Side-chain variants of a minibinder against a Rotaria pentatricopeptide repeat protein

A helical surface that mixes hydrocarbon, sulfur and an aromatic ring with amides, hydroxyls and carboxylates poses a problem of balance. A partner has to cover the nonpolar groups while making up for the water it strips from the polar ones. A pentatricopeptide repeat-containing protein from Rotaria presented such a site to an 87-residue minibinder. Structures and binding effects alike were computed with a model, not measured.

Target sequence: MSNDCRNNNIVLNSAIDMLMKFRDVESAECIFDSIKKKNIISYGALMSGYNINSKPWKCFKILEEMKQQGVVLNEHVWNILIGTCSKIDMIRQCQYIIDQIPLHIQNLKQIQISLIHMWVSIDC

Starting binder: MSPDELLEDFKRRLREAKSRKEAFQAMIDFMLSLANMGFPADLEVELTILLYYKIYLGLDPNDEGYDLEEVLRRFRRAVEEYRRRNQ

Folding the sequences together gives this model.
């Protein structure tokens, strides 16, 4: 694992986060597209940014890209997706996504707490 | 190239950029060059984005609560530290 690869991703992923805080979603997307070898942190930064910028439906498109690229979702990205579901009134799609959480992720305390918060927020 | 020369080259590329794609390439090149020199990632990102907003977009970073002059002072200190490491 080369130092250059790690430093490059850290910088570009941090740029995505900052641009999203500026509410500059289009610039953040351009930086994301410029990353040659995207990692799980890159995807998470983009998805978290969409949630912050009131565009949670775009997280579903990123999820499909991750699946096509064979990227295995970690606890952090699953937590972001649960947050996405809390912001979207699309219960059927949310249930479909939640059913895909691997058992070892589902058993994590933080994930269970997030799921409870999500279902409470949806239930009104 | 020295960090100061990289900064001036970056500013020039932002002024000359004909499209967002060209501006973003300049931003990526500058951030990655500084990262390879061991500069702090937060400084690289902050300086790059504020200069993009000021020079390419023509916006005032202070309107978003950022102090470009303070970031430039941090950059100058980082350049001095870089020179000591590479004497």
């Amino acid at each position: 694992m080369s130092n250059d690869c790690r430093n490059n991703n850290i910088v570009l992923n941090s740029a995505i986060d900052m641009l999203m805080k500026f509410r500059d979603v289009e610039s953040a997307e351009c930086i994301f597209d410029s990353i040659k070898k995207k990692n799980i942190i890159s995807y998470g930064a983009l998805m978290s940014g969409y949630n912050i910028n009131s565009k949670p439906w775009k997280c579903f498109k990123i999820l499909e890209e991750m699946k096509q690229q064979g990227v295995v979702l970690n606890e952090h990205v699953w937590n972001i997706l649960i947050g996405t579901c809390s912001k979207i009134d699309m219960i059927r799609q949310c249930q479909y996504i939640i059913d895909q959480i691997p058992l070892h992720i589902q058993n994590l305390k933080q994930i269970q707490i997030s799921l409870i918060h999500m279902w409470v927020s949806i239930d009104c | 190239m020295s960090p100061d020369e990289l900064l001036e080259d970056f500013k020039r590329r932002l002024r000359e950029a004909k499209s967002r794609k060209e501006a973003f390439q300049a931003m990526i090149d500058f951030m990655l060059s500084l990262a390879n020199m061991g500069f702090p990632a937060d400084l690289e990102v902050e300086l790059t984005i504020l200069l993009y907003y000021k020079i390419y977009l023509g916006l005032d970073p202070n309107d978003e609560g950022y102090d470009l002059e303070e970031v430039l002072r941090r950059f100058r200190r980082a350049v001095e530290e870089y020179r000591r490491r590479n004497q």

The binder met the target with its second and third helices and the loop after them. Each variant was made from the best design up to that point, called the working design, and compared with it. All mutations were in the binder.

Y53R replaced a helix 3 tyrosine that lay against target L19 and F22 and hydrogen-bonded to D24. Set against the starting design, the variant was predicted to bind better. The arginine kept the F22 contact, gave up L19 and formed a salt bridge with D24, while binder Y52 gained a hydrogen bond to target S27. A long side chain with a positive tip plausibly suited a spot where a ring adjoined a carboxylate. The variant became the working design.

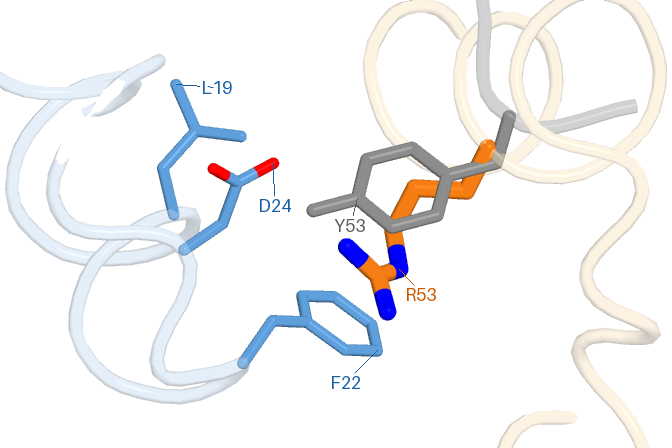
Y53R beside target L19, F22 and D24, with the old side chain in gray, the new one in orange and target residues in blue. Each close-up shows one of several predicted models, with close polar atoms joined by dashes; the discussion ignores those that don't recur across predictions.

I49W changed a helix 3 isoleucine that sat among target A15, M18, L19 and F22. Relative to the working design, predicted binding deteriorated sharply. The binder could not be placed on the target with confidence, so no new contacts could be assigned. The indole was probably too large for the space between the helices, and I49 was retained.

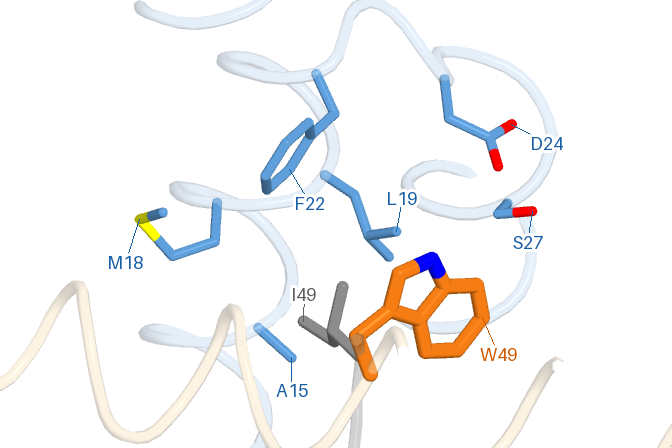
I49W with target A15, M18, L19 and F22.

F24Y/D63T altered a helix 2 phenylalanine resting on target S27 and C30, and a loop aspartate with no stable target contact. The pair produced tighter modelled binding and was carried forward. Y24 preserved the ring's packing and added a hydrogen bond to S27, while T63 just grazed target F22. The added hydroxyl offered a reasonable explanation, but neither mutation was tested alone, so the gain could be credited only to the pair.

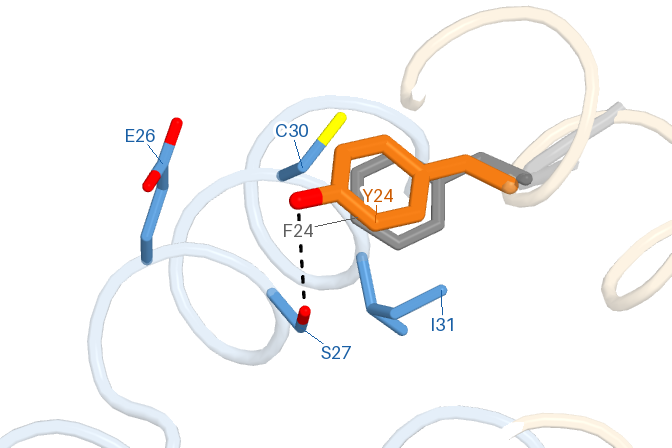
F24Y with target E26, S27, C30 and I31.

E64W put tryptophan in place of a loop glutamate that leaned on target F22. Compared with the working design, its predicted binding was inferior, and it was dropped. The tryptophan also lay against F22 and found no additional partner. The contacts did not explain the loss.

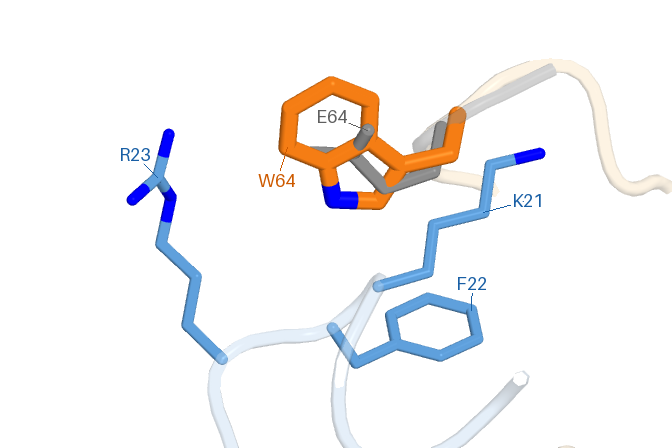
E64W with target K21, F22 and R23.

L50H exchanged a helix 3 leucine that packed against target M18 and F22. Computed binding fell far below that of the working design, and the leucine stayed. Histidine reached the same residues, but binder E64 lost its contact with F22. A polar imidazole was probably costly to bury against methionine and phenylalanine, which offer little to replace its hydrogen bonds with water.

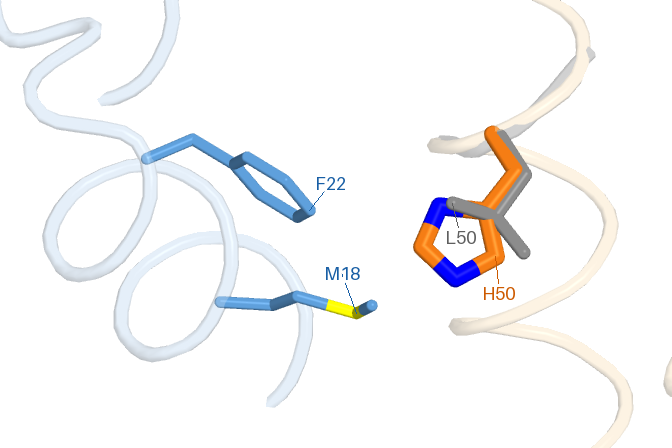
L50H with target M18 and F22.

R20K/T63N changed a helix 2 arginine, then salt-bridged to target D24 and E26, and the loop threonine that brushed target F22. The result was essentially unaltered predicted binding, and the pair was not adopted. Lysine kept only the bridge to E26, and asparagine made no lasting contact. Unless the two effects cancelled, neither lost interaction seemed to count for much.

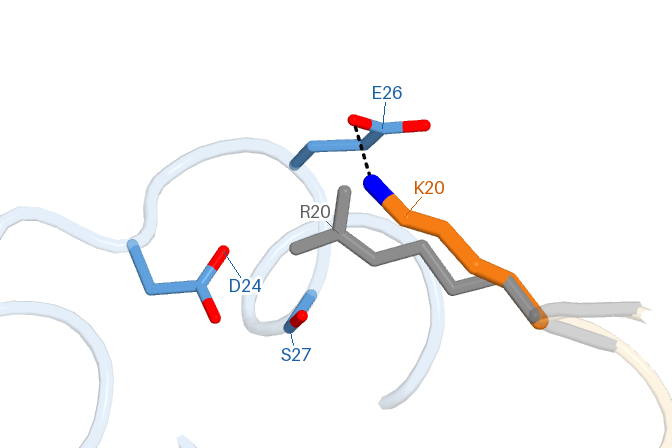
R20K with target D24, E26 and S27.

R20Y replaced the same arginine, the partner of target D24 and E26, with an uncharged aromatic residue. In predicted binding, the variant could scarcely be distinguished from the working design, which was kept. The tyrosine had no persistent contact with the target. This suggested that the salt bridges had contributed little, as often happens where water competes for charged groups.

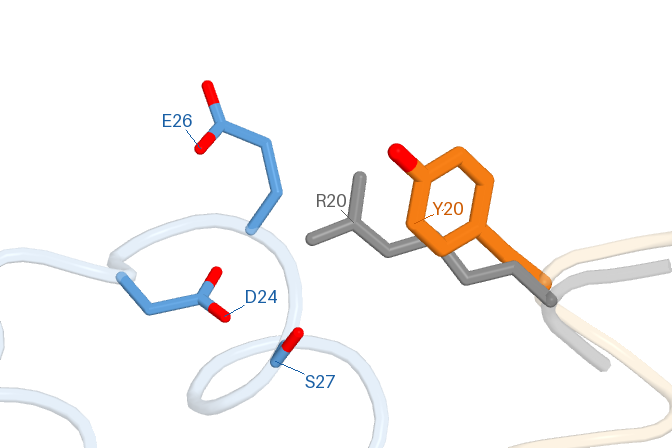
R20Y with target D24, E26 and S27.

R20A cut the side chain that bridged to target D24 and E26 back to a methyl group. Modelled binding remained about the same, and the working design stood. Alanine did not engage the target. Its small size made it unlikely that tyrosine's bulk had been compensating for the lost charge, and the position appeared simply to be tolerant.

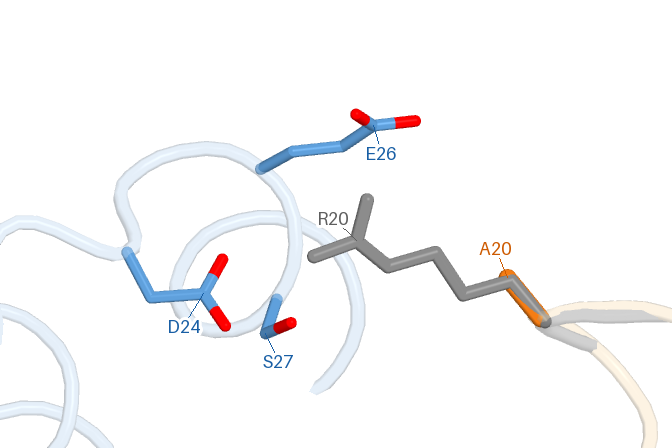
R20A with target D24, E26 and S27.

L32N substituted an amide for a helix 2 leucine that touched target N8 and L12. It produced weaker predicted binding and was set aside. The asparagine hydrogen-bonded to N8 but gave up the leucine's packing. Binder M31 and I49 both lost contact with target A15, although binder Y52 gained contact with target L19. The hydrogen bond apparently did not repay the looser nonpolar fit.

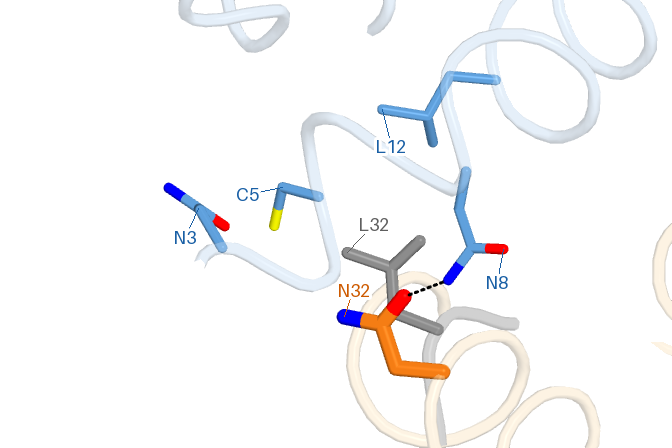
L32N with target N3, C5, N8 and L12.

I49F placed a phenyl ring where the helix 3 isoleucine met target A15, M18, L19 and F22. Set against the working design, the variant was far inferior in computed binding and was rejected. No reliable bound arrangement emerged. Since phenylalanine is thoroughly nonpolar, the likely fault was size or shape, as with tryptophan.

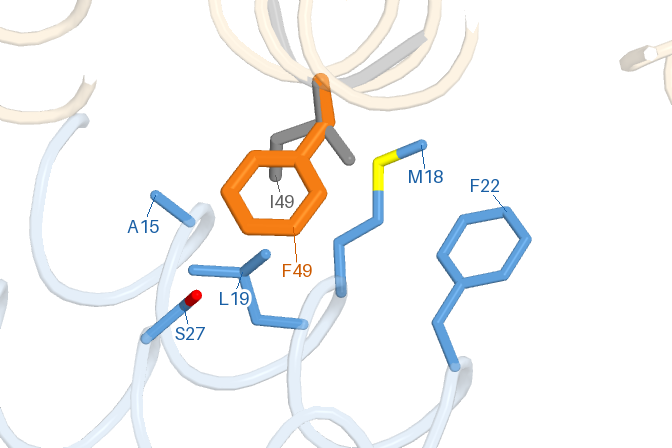
I49F, laid onto the earlier design's pose, with target A15, M18, L19, F22 and S27.

Y24W/M31Y enlarged two helix 2 residues. The tyrosine had rested on target S27 and C30 with a hydrogen bond to S27, and the methionine had covered target V11 and A15. Predicted binding deteriorated greatly, and neither mutation was kept. The modelled complex was too uncertain for its contacts to be read. Either new ring might have crowded the facing helix, but their effects could not be separated.

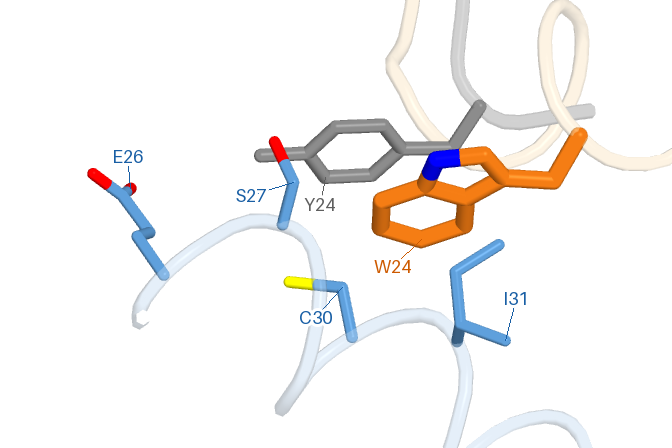
Y24W with target E26, S27, C30 and I31.

Y66K replaced a loop tyrosine that lay over target M18 and F22. This gave weaker modelled binding, so the tyrosine was retained. Lysine touched F22 alone, and binder L50 also lost contact with M18. The broad ring had probably helped enclose the methionine in a way that a slender, charged chain could not.

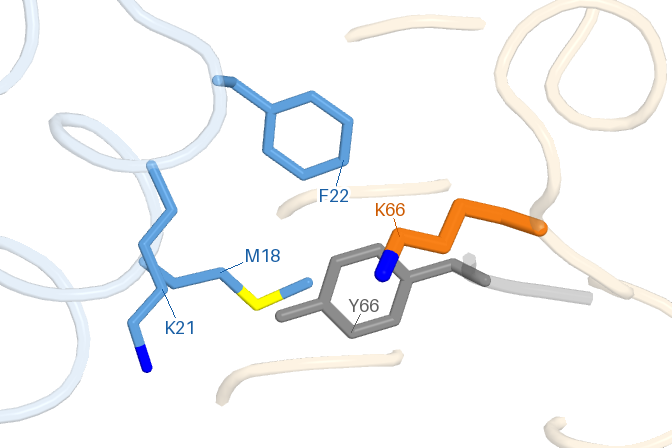
Y66K with target M18, K21 and F22.

E44I changed a helix 3 glutamate that only skimmed target V11. Compared with the working design, the variant showed superior predicted binding and took its place. The isoleucine packed against V11, which binder M31 and V45 also contacted. Exchanging a carboxylate for branched hydrocarbon probably extended the nonpolar interface and avoided the cost of holding a charge beside a valine.

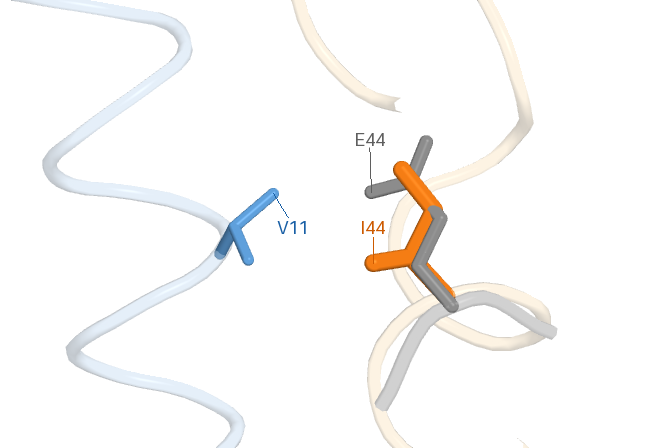
E44I with target V11.

I49V removed one carbon from the isoleucine lodged among target A15, M18, L19 and F22. Computed binding persisted nearly unchanged, and the working design kept isoleucine. Valine held M18, L19 and F22 but no longer reached A15, and binder R20 lost its salt bridge to target E26. The position seemed to accept a slightly smaller branched side chain much more readily than an aromatic one.

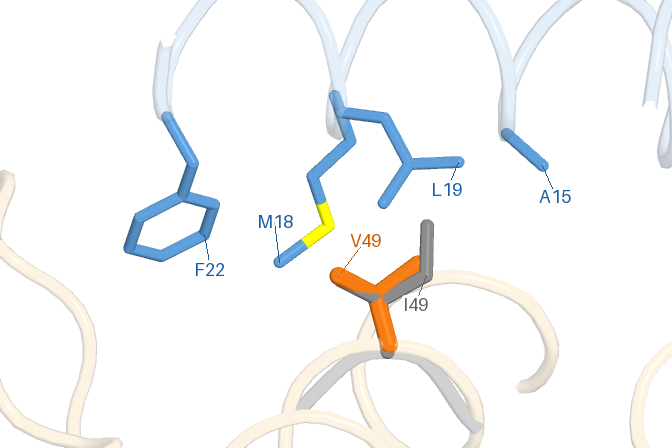
I49V with target A15, M18, L19 and F22.

L50A/Y52S shortened two helix 3 residues, the leucine against target M18 and F22 and the tyrosine that touched target L19 and hydrogen-bonded to S27. Together they produced much weaker predicted binding and were discarded. Neither small side chain stayed in touch with the target. Lost packing was the likely cause, consistent with the sensitivity seen in L50H, though the share due to each mutation remained unknown.

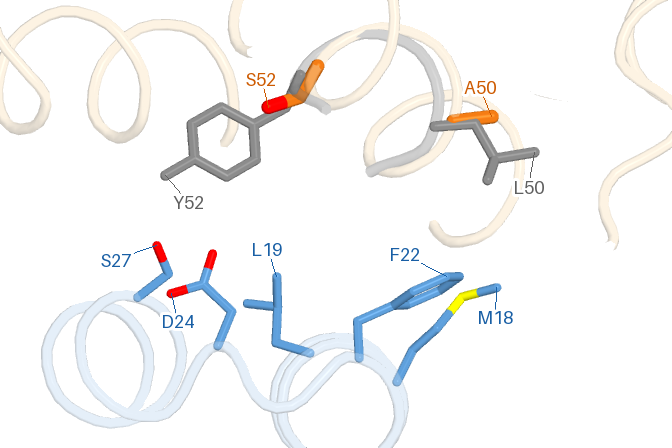
L50A/Y52S with target M18, L19, F22, D24 and S27.

Y24I replaced the helix 2 tyrosine that lay on target S27 and C30 and hydrogen-bonded to S27. Set against the working design, the variant was predicted to bind about equally well, and it was not adopted. Isoleucine lost the hydrogen bond but touched target S27, C30 and I31. Binder I28 gained packing against target L12, and binder Y52 against S27. The added packing may have offset the missing bond, or that bond may have been worth little.

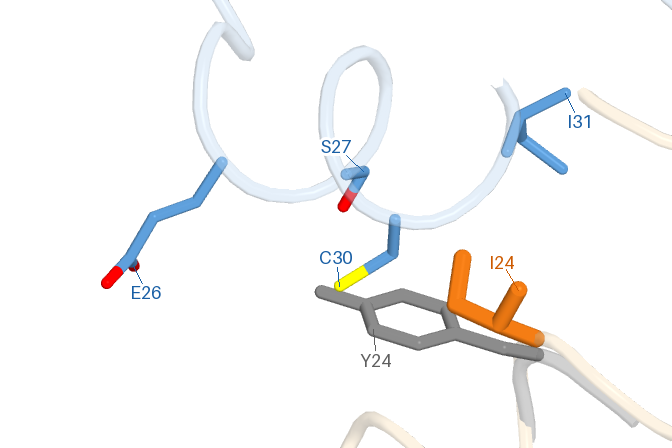
Y24I with target E26, S27, C30 and I31.

The best design of the series carried F24Y/E44I/Y53R/D63T. It was predicted to bind far better than the starting design, and its interface was modelled with confidence.

Its sequence: MSPDELLEDFKRRLREAKSRKEAYQAMIDFMLSLANMGFPADLIVELTILLYRKIYLGLDPNTEGYDLEEVLRRFRRAVEEYRRRNQ

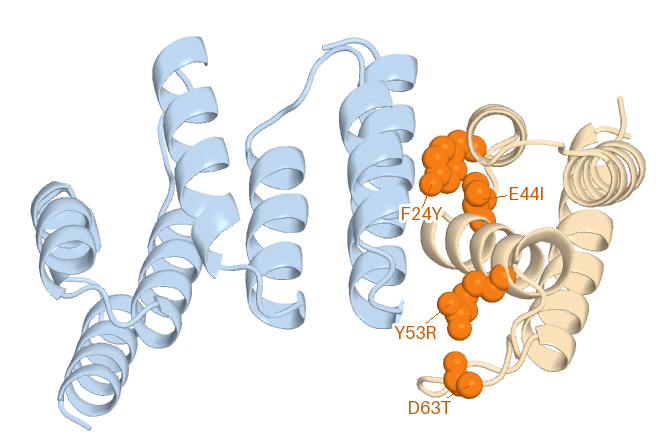
The whole final complex, with the target in pale blue, the binder in pale orange and side chains that differ from the start as orange spheres.

The predictions favored close nonpolar cover of target V11, A15, M18, L19 and F22, supplied largely by binder helix 3. They preferred isoleucine or valine at binder position 49, leucine over histidine at 50 and isoleucine over glutamate at 44, supported by leucine at 32 in helix 2 and tyrosine at 66 in the loop. Binder I28, M31, V45, E46 and Y52 also lined the interface, but none was varied alone.

Polar interactions gave less consistent returns. Arginine was favored over tyrosine at binder position 53, although its salt bridge to target D24 was absent from the final model, leaving the reason uncertain. Position 24 accepted tyrosine or isoleucine, and position 20 tolerated every replacement tried. What the predictions argued against was an aromatic ring at 49, tryptophan at 64, enlarging 24 and 31 together, trimming 50 and 52 together, and trading the packing side chains at 32, 50 or 66 for more polar or charged ones.